Interviewer: The target is an antibiotic biosynthesis monooxygenase from Hyphomonadaceae, or possibly one domain of it: MLHVYAKITPKPEHYEHAKSAVEAIVPATVKETGCARFEFFTDPNSTTLHLVETWTDQTALDAHYAQPYTKKVFAAYQDWLAKPPEVQTMTRLA

The starting design is an 83-residue minibinder: MEVFDLDRFRFEIRKVERREDNIALRLDITVKEDGKEFEGWALFFKDLPPIFGVKMGSAIDSEELYKEFYKALRKLAEEVEAQ

Folding the sequences together gives this model.
């Protein structure tokens, strides 16, 4: 299992755009082959966005990135984010 | 291991996978001005902007530097796709 945390830092004026774009793809993403977890969060102050994901392997995650709806999100993010998406793989402890 | 000096950045390719519809890279990236290093990944699709992410705590900490990084990454895509 591949566990991934992604931190998304929108420009303040684009927070709602960035949030809505990922919310829109959650239903399709959770149905993808090899998607075990795809959960989307905000912080208490609505300034950053967070994804906690689990994929069966790297092939499944790469297939997710290849989806047209995922490509559209990343294309829009070049204008909406203050920083690149920050990504970290994780090992489950419990 | 290939190295590319593009704009304000040096890209070292740690791993490349060439696929039917994309090229996947694992990258070590250096900001030339201050020598700060960070890791990233990228997917290059034909006729589409790059998909990419960087490791937590990256040196890309301003909107200006992010815009320059994105431009440099597009140039990297052109270099790698031409191979």
């Amino acid at each position: 299992m591949l566990h991934v945390y992604a931190k998304i830092t929108p420009k303040p004026e684009h927070y709602e755009h960035a949030k809505s774009a990922v919310e829109a793809i959650v239903p399709a993403t959770v149905k993808e082959t090899g998607c075990a977890r795809f959960e989307f969060f905000t912080d208490p102050n609505s300034t950053t966005l967070h994804l906690v994901e689990t994929w069966t392997d790297q092939t499944a995650l790469d297939a997710h990135y290849a989806q047209p709806y995922t490509k559209k999100v990343f294309a829009a993010y070049q204008d909406w984010l203050a920083k690149p998406p920050e990504v970290q793989t994780m090992t489950r402890l419990a | 291991m290939e190295v590319f000096d593009l704009d304000r950045f040096r890209f070292e390719i740690r791993k490349v996978e060439r696929r039917e519809d994309n090229i996947a890279l694992r990258l070590d990236i250096t900001v030339k001005e201050d020598g700060k290093e960070f890791e990233g990944w990228a997917l290059f699709f034909k006729d589409l902007p790059p998909i990419f992410g960087v490791k937590m705590g990256s040196a890309i900490d301003s909107e200006e530097l992010y815009k320059e990084f994105y431009k440099a990454l597009r140039k990297l895509a052109e270099e790698v796709e031409a191979q």

Where do they meet?

Designer: The binder's fifth strand pairs with the target's backbone at P85 and V87. On one side lies a helical face carrying the target's D62, Y65, K71 and F74, while the binder's helix covers the target's loop from L81 to P84. All structures and binding effects here are computed, not measured, and may be mistaken.

Interviewer: Take the starting design as the baseline. Binder E20 has no steady contact, W41 touches target Y65 and V87, and Y66 lies against target L81, K83 and P84. How would a variant with E20→K, W41→F and Y66→W fare?

Designer: Likely on par with the baseline, which stays. K20 remains out of contact and F41 keeps the same partners. W66 reaches target Q78 and hydrogen-bonds to the L81 backbone. Each mutation may be harmless, or their effects may cancel.

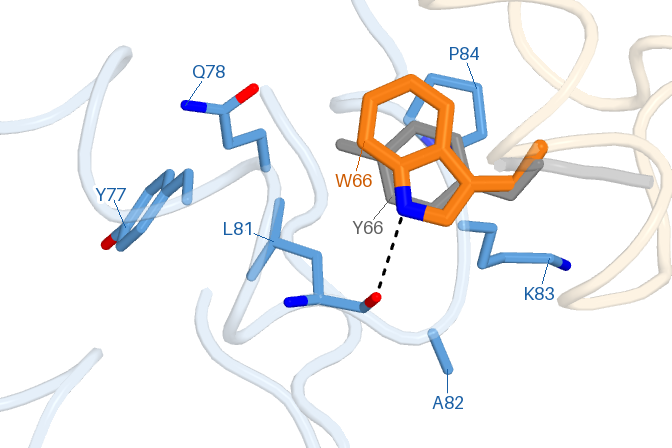
Binder Y66→W near target Q78, L81, K83 and P84, with the old side chain gray, the new one orange and target residues blue. The close-ups each come from a single predicted structure, whose polar contacts are dashed; only those that persist from model to model count as bonds in the text.

Interviewer: Binder V54, in the pairing strand, rests against target P84 and E86. With V54→S, would binding suffer?

Designer: Yes, it is predicted to. Serine keeps the backbone hydrogen bonds to target P85 and V87 but loses the side-chain packing. Valine probably supplies both nonpolar cover and a stronger preference for strand shape.

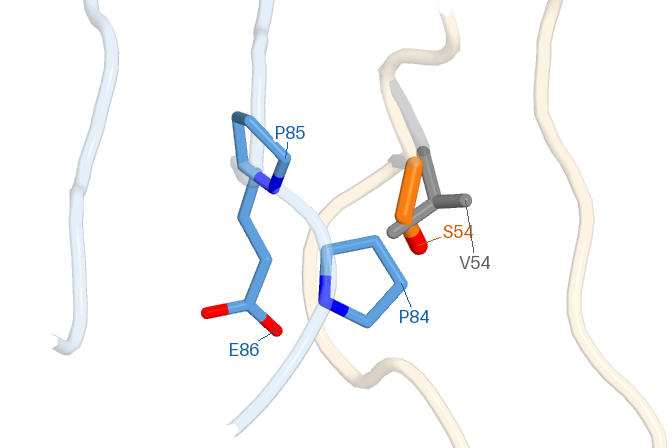
Binder V54→S beside target P84, P85 and E86.

Interviewer: Binder F45 touches target A66 and K71, F52 touches P84, and Y66 covers the L81 loop. What is the impact of F45→Y, F52→W and Y66→I?

Designer: Negative, most likely. Y45 and W52 keep their partners, while I66 trades target L81 for A82. Isoleucine may cover the loop less well than a flat ring, but any of the three could be responsible.

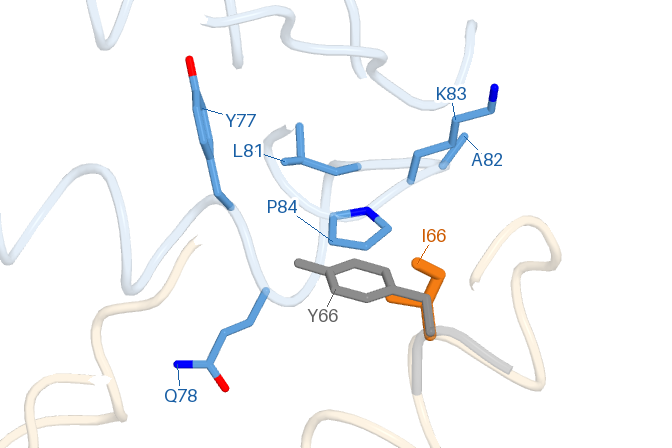
Binder Y66→I against target L81, A82, K83 and P84.

Interviewer: Binder M56 lies across target Y5, K7, E86 and Q88. Would I regret ordering M56→G?

Designer: Probably, as predicted binding gets worse. Glycine only grazes target E86 and Q88, and binder G57 loses its backbone hydrogen bond to E86. Removing the side chain presumably uncovers the target's strands and loosens the binder's loop.

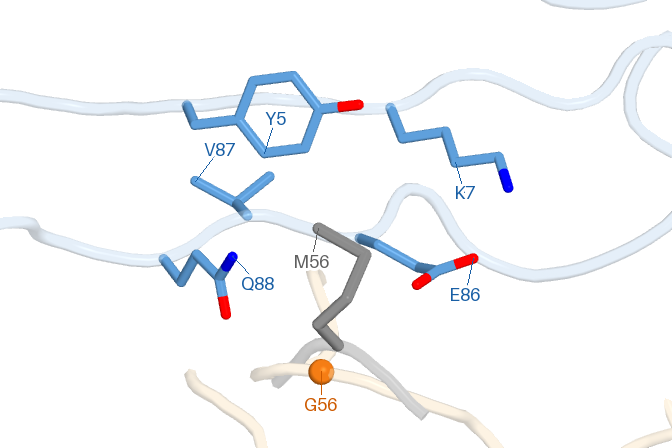
Binder M56→G near target Y5, K7, E86 and Q88.

Interviewer: In the fifth strand, binder I51 contacts target Y65, K71 and F74, and F52 contacts P84. How would I51→L with F52→I fare?

Designer: Likely better, and this becomes the baseline. L51 touches target K71 and F74, and I52 stays on P84. In the binder's helix, Y66 gains target A82 and F69 gains P84. The reshaped strand may let the helix settle closer, though neither mutation can take the credit alone.

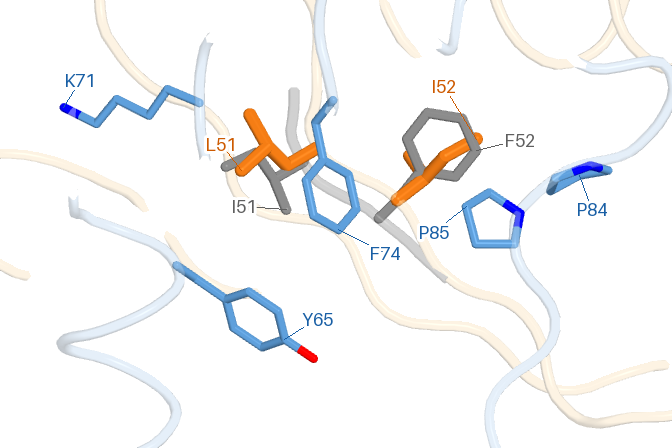
Binder I51→L and F52→I with target Y65, K71, F74 and P84.

Interviewer: Binder Y66 now covers target L81 through P84, and Y70 leans on Q78. With Y66→R and Y70→R, would binding suffer?

Designer: Yes, severely, according to the prediction. R66 hydrogen-bonds to the backbone of target Y77, Q78 and L81, and R70 forms a salt bridge with D79. But R66 also sits near the target's positive K11, and binder W41 loses target Y65 and F74. The new polar bonds probably cannot repay the repulsion and the loss of both rings.

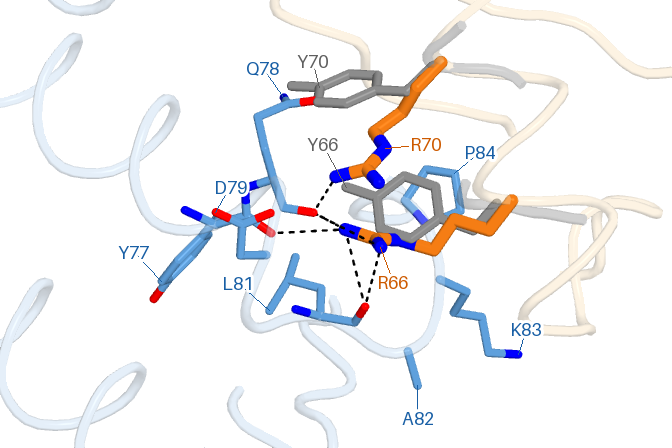
Binder Y66→R and Y70→R near target Y77, Q78, D79 and L81.

Interviewer: Binder R19 forms a salt bridge with target D62. How would you describe the impact of R19→Y?

Designer: Most likely negative. Tyrosine finds no steady partner, and binder W41 and F45 lose target F74 and A66, respectively. The charge pair appears to anchor this edge of the interface.

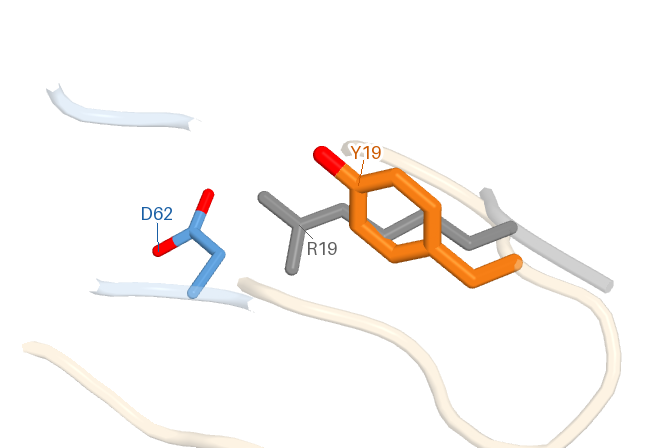
Binder R19→Y near target D62.

Interviewer: Binder F45 sits on target A66 and K71, and Y70 on Q78. Is F45→L with Y70→F something I'd regret?

Designer: Probably, since binding is expected to weaken. F70 still touches target Q78, but L45 leaves both partners and merely brushes Y65. Leucine may be too small to span that patch, although losing the hydroxyl at 70 could also matter.

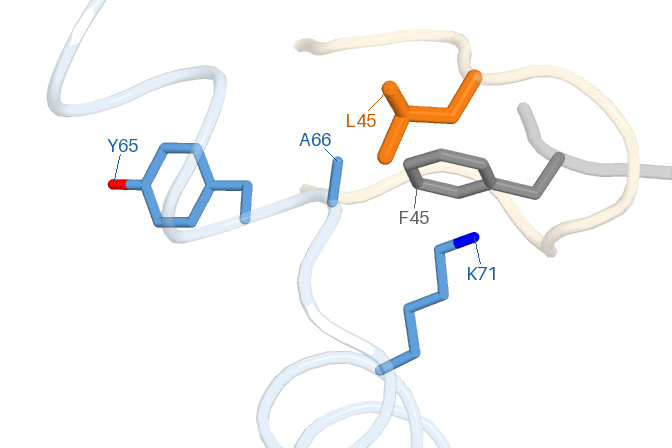
Binder F45→L beside target Y65, A66 and K71.

Interviewer: Suppose F45→L comes with I60→M instead, where binder I60 touches target P84. How would that fare?

Designer: Likely far worse than the baseline. L45 holds target K71 but not A66, and M60 stays on P84. Both variants with L45 lose A66, which casts suspicion on leucine without isolating it. The contacts don't explain the larger drop here.

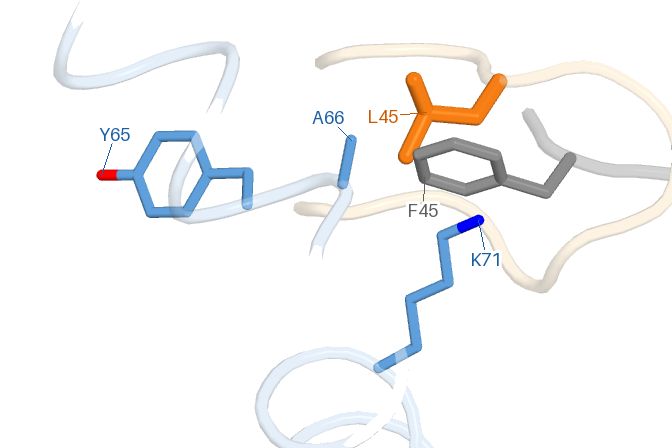
Binder F45→L with target Y65, A66 and K71.

Interviewer: In this baseline, binder M56 touches target Y5, K7 and E86. Would binding suffer with M56→L?

Designer: No, it is predicted to hold steady, so methionine stays. Leucine keeps the same partners. Taken with the glycine variant, this suggests the position needs nonpolar bulk more than methionine specifically.

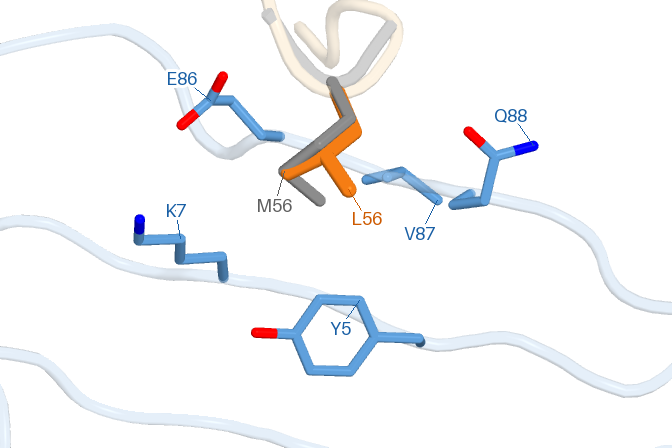
Binder M56→L against target Y5, K7 and E86.

Interviewer: Binder K55 makes only glancing contact with target E86 and V87. What is the impact of K55→Q?

Designer: Positive, most likely, and it joins the baseline. Glutamine is just as peripheral, though neighbouring binder M56 gains target V87. A small local adjustment is possible, but the contacts offer no clear explanation.

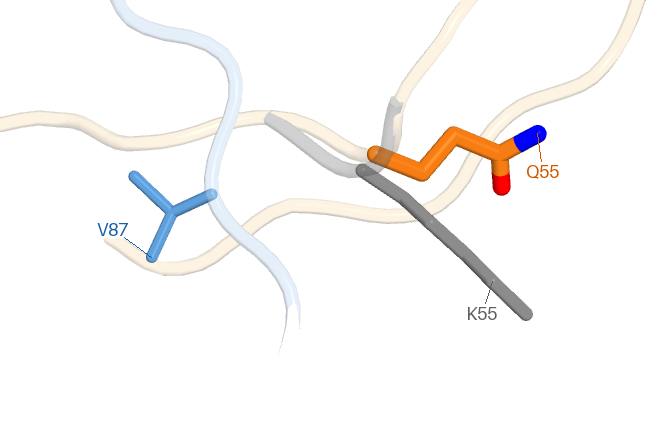
Binder K55→Q near target V87.

Interviewer: Binder W41 currently touches target Y65 and F74. Would I regret W41→F on its own?

Designer: No, predicted binding improves, and we keep it. F41 holds target Y65 and trades F74 for V87, so the smaller ring may fit better between helix and strand. The gain comes despite binder E17 approaching the like-charged target D62. Earlier, the companion mutations or the different baseline may have hidden this benefit.

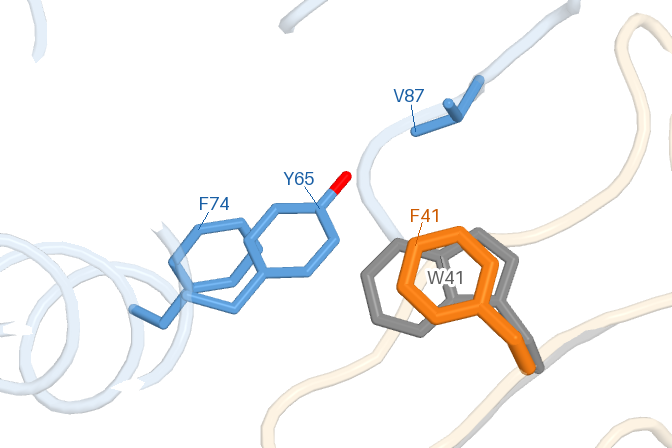
Binder W41→F among target Y65, F74 and V87.

Interviewer: Binder E63 makes a salt bridge with target K11. How would E63→M fare?

Designer: Likely level with the baseline, so glutamate stays. Methionine gives up the charge pair but lies against target K11 and A82. Either that packing compensates or the salt bridge contributes little.

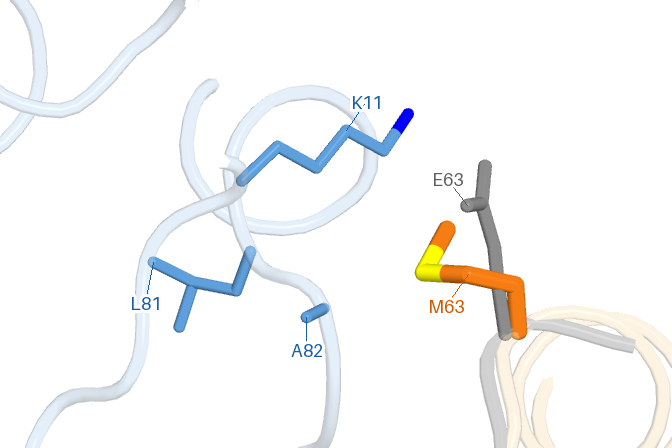
Binder E63→M beside target K11 and A82.

Interviewer: Binder F41 touches target Y65 and V87, and F45 touches A66 and K71. With F41→Y and F45→M, would binding suffer?

Designer: The prediction says yes. Y41 hydrogen-bonds to target D62 and leaves Y65 and V87, while M45 keeps its partners. The hydroxyl may draw the ring out of its nonpolar seat, though methionine could share the blame.

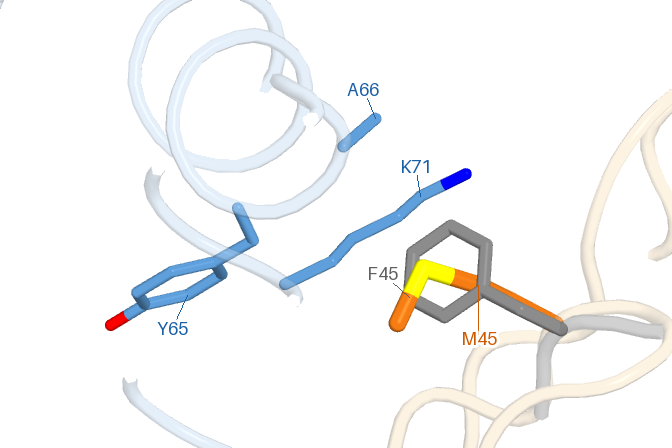
Binder F45→M against target A66 and K71.

Interviewer: Binder L43 touches target Y65, L48 touches K71, and Y66 covers L81 through P84. What is the impact of L43→M, L48→E and Y66→F?

Designer: Most likely positive, and all three enter the baseline. M43 extends to target D62, and E48 adds a salt bridge to K71 while still lying against it. F66 trades target A82 for Q78. The new charge pair is a plausible contributor, but the effects can't be separated.

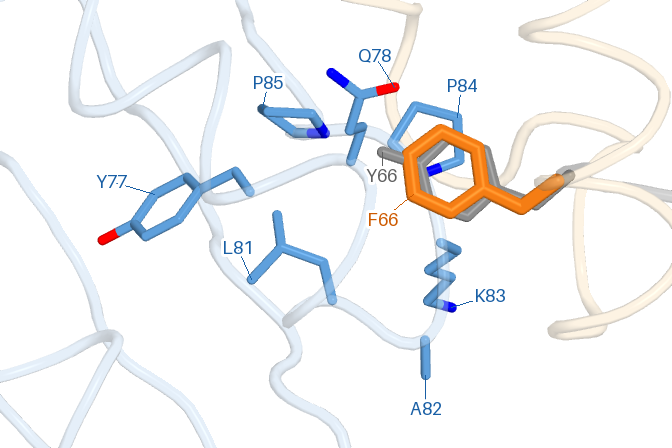
Binder Y66→F against target Q78, L81, K83 and P84.

Interviewer: Binder S62, just before the helix, only skims target A82. Is S62→V something I'd regret ordering?

Designer: Probably, because predicted binding falls sharply. Valine makes no steady contact, and binder E63 loses target A82. Those changes seem too small to explain it. Serine often caps the start of a helix, which valine cannot do, so the damage may lie within the binder.

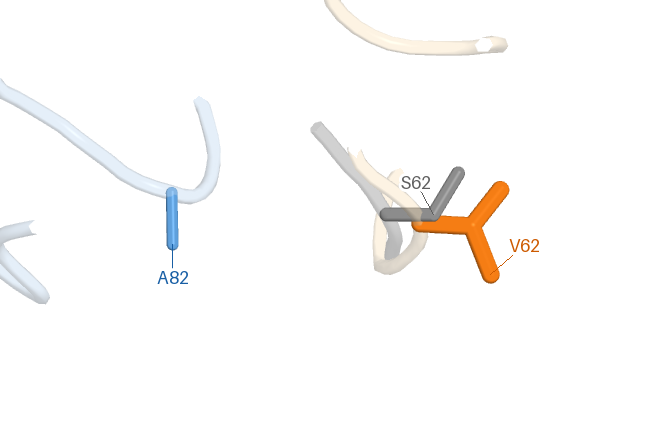
Binder S62→V near target A82.

Interviewer: Which design comes out best overall?

Designer: The one carrying W41→F, L43→M, L48→E, I51→L, F52→I, K55→Q and Y66→F. It is predicted to bind far better than the start, with a confidently modelled interface: MEVFDLDRFRFEIRKVERREDNIALRLDITVKEDGKEFEGFAMFFKDEPPLIGVQMGSAIDSEELFKEFYKALRKLAEEVEAQ

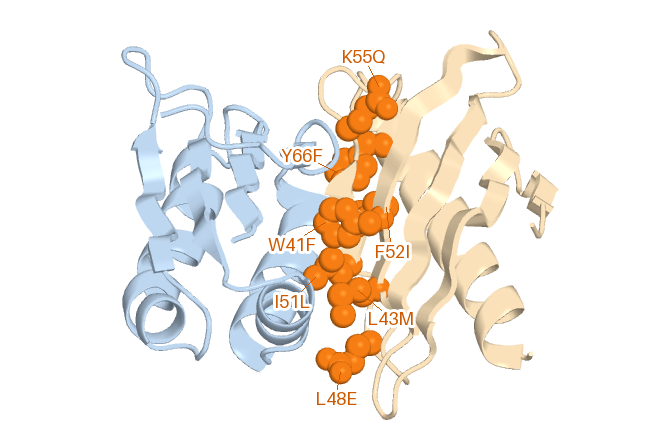
The final complex, with the target pale blue, the binder pale orange and side chains that differ from the start as orange spheres.

Interviewer: So what does this target want from a binder?

Designer: The predictions favor a strand paired with target P85 and V87, with valine at binder 54 covering P84 and methionine or leucine at 56 over target Y5 and K7. On the helical face, they favor phenylalanine at binder 41 and 45, with nonpolar side chains at 43 and 51 against target Y65. Charges suit the edges, with binder R19 facing target D62 and, less certainly, E48 facing K71. Rings at binder 66 and 70 appear to suit target Q78 and the following loop.

They argue against stripping away packing at binder 54 or 56, or trading rings for polar bonds, as with arginines at 66 and 70. They also favor keeping binder S62, even though it hardly meets the target.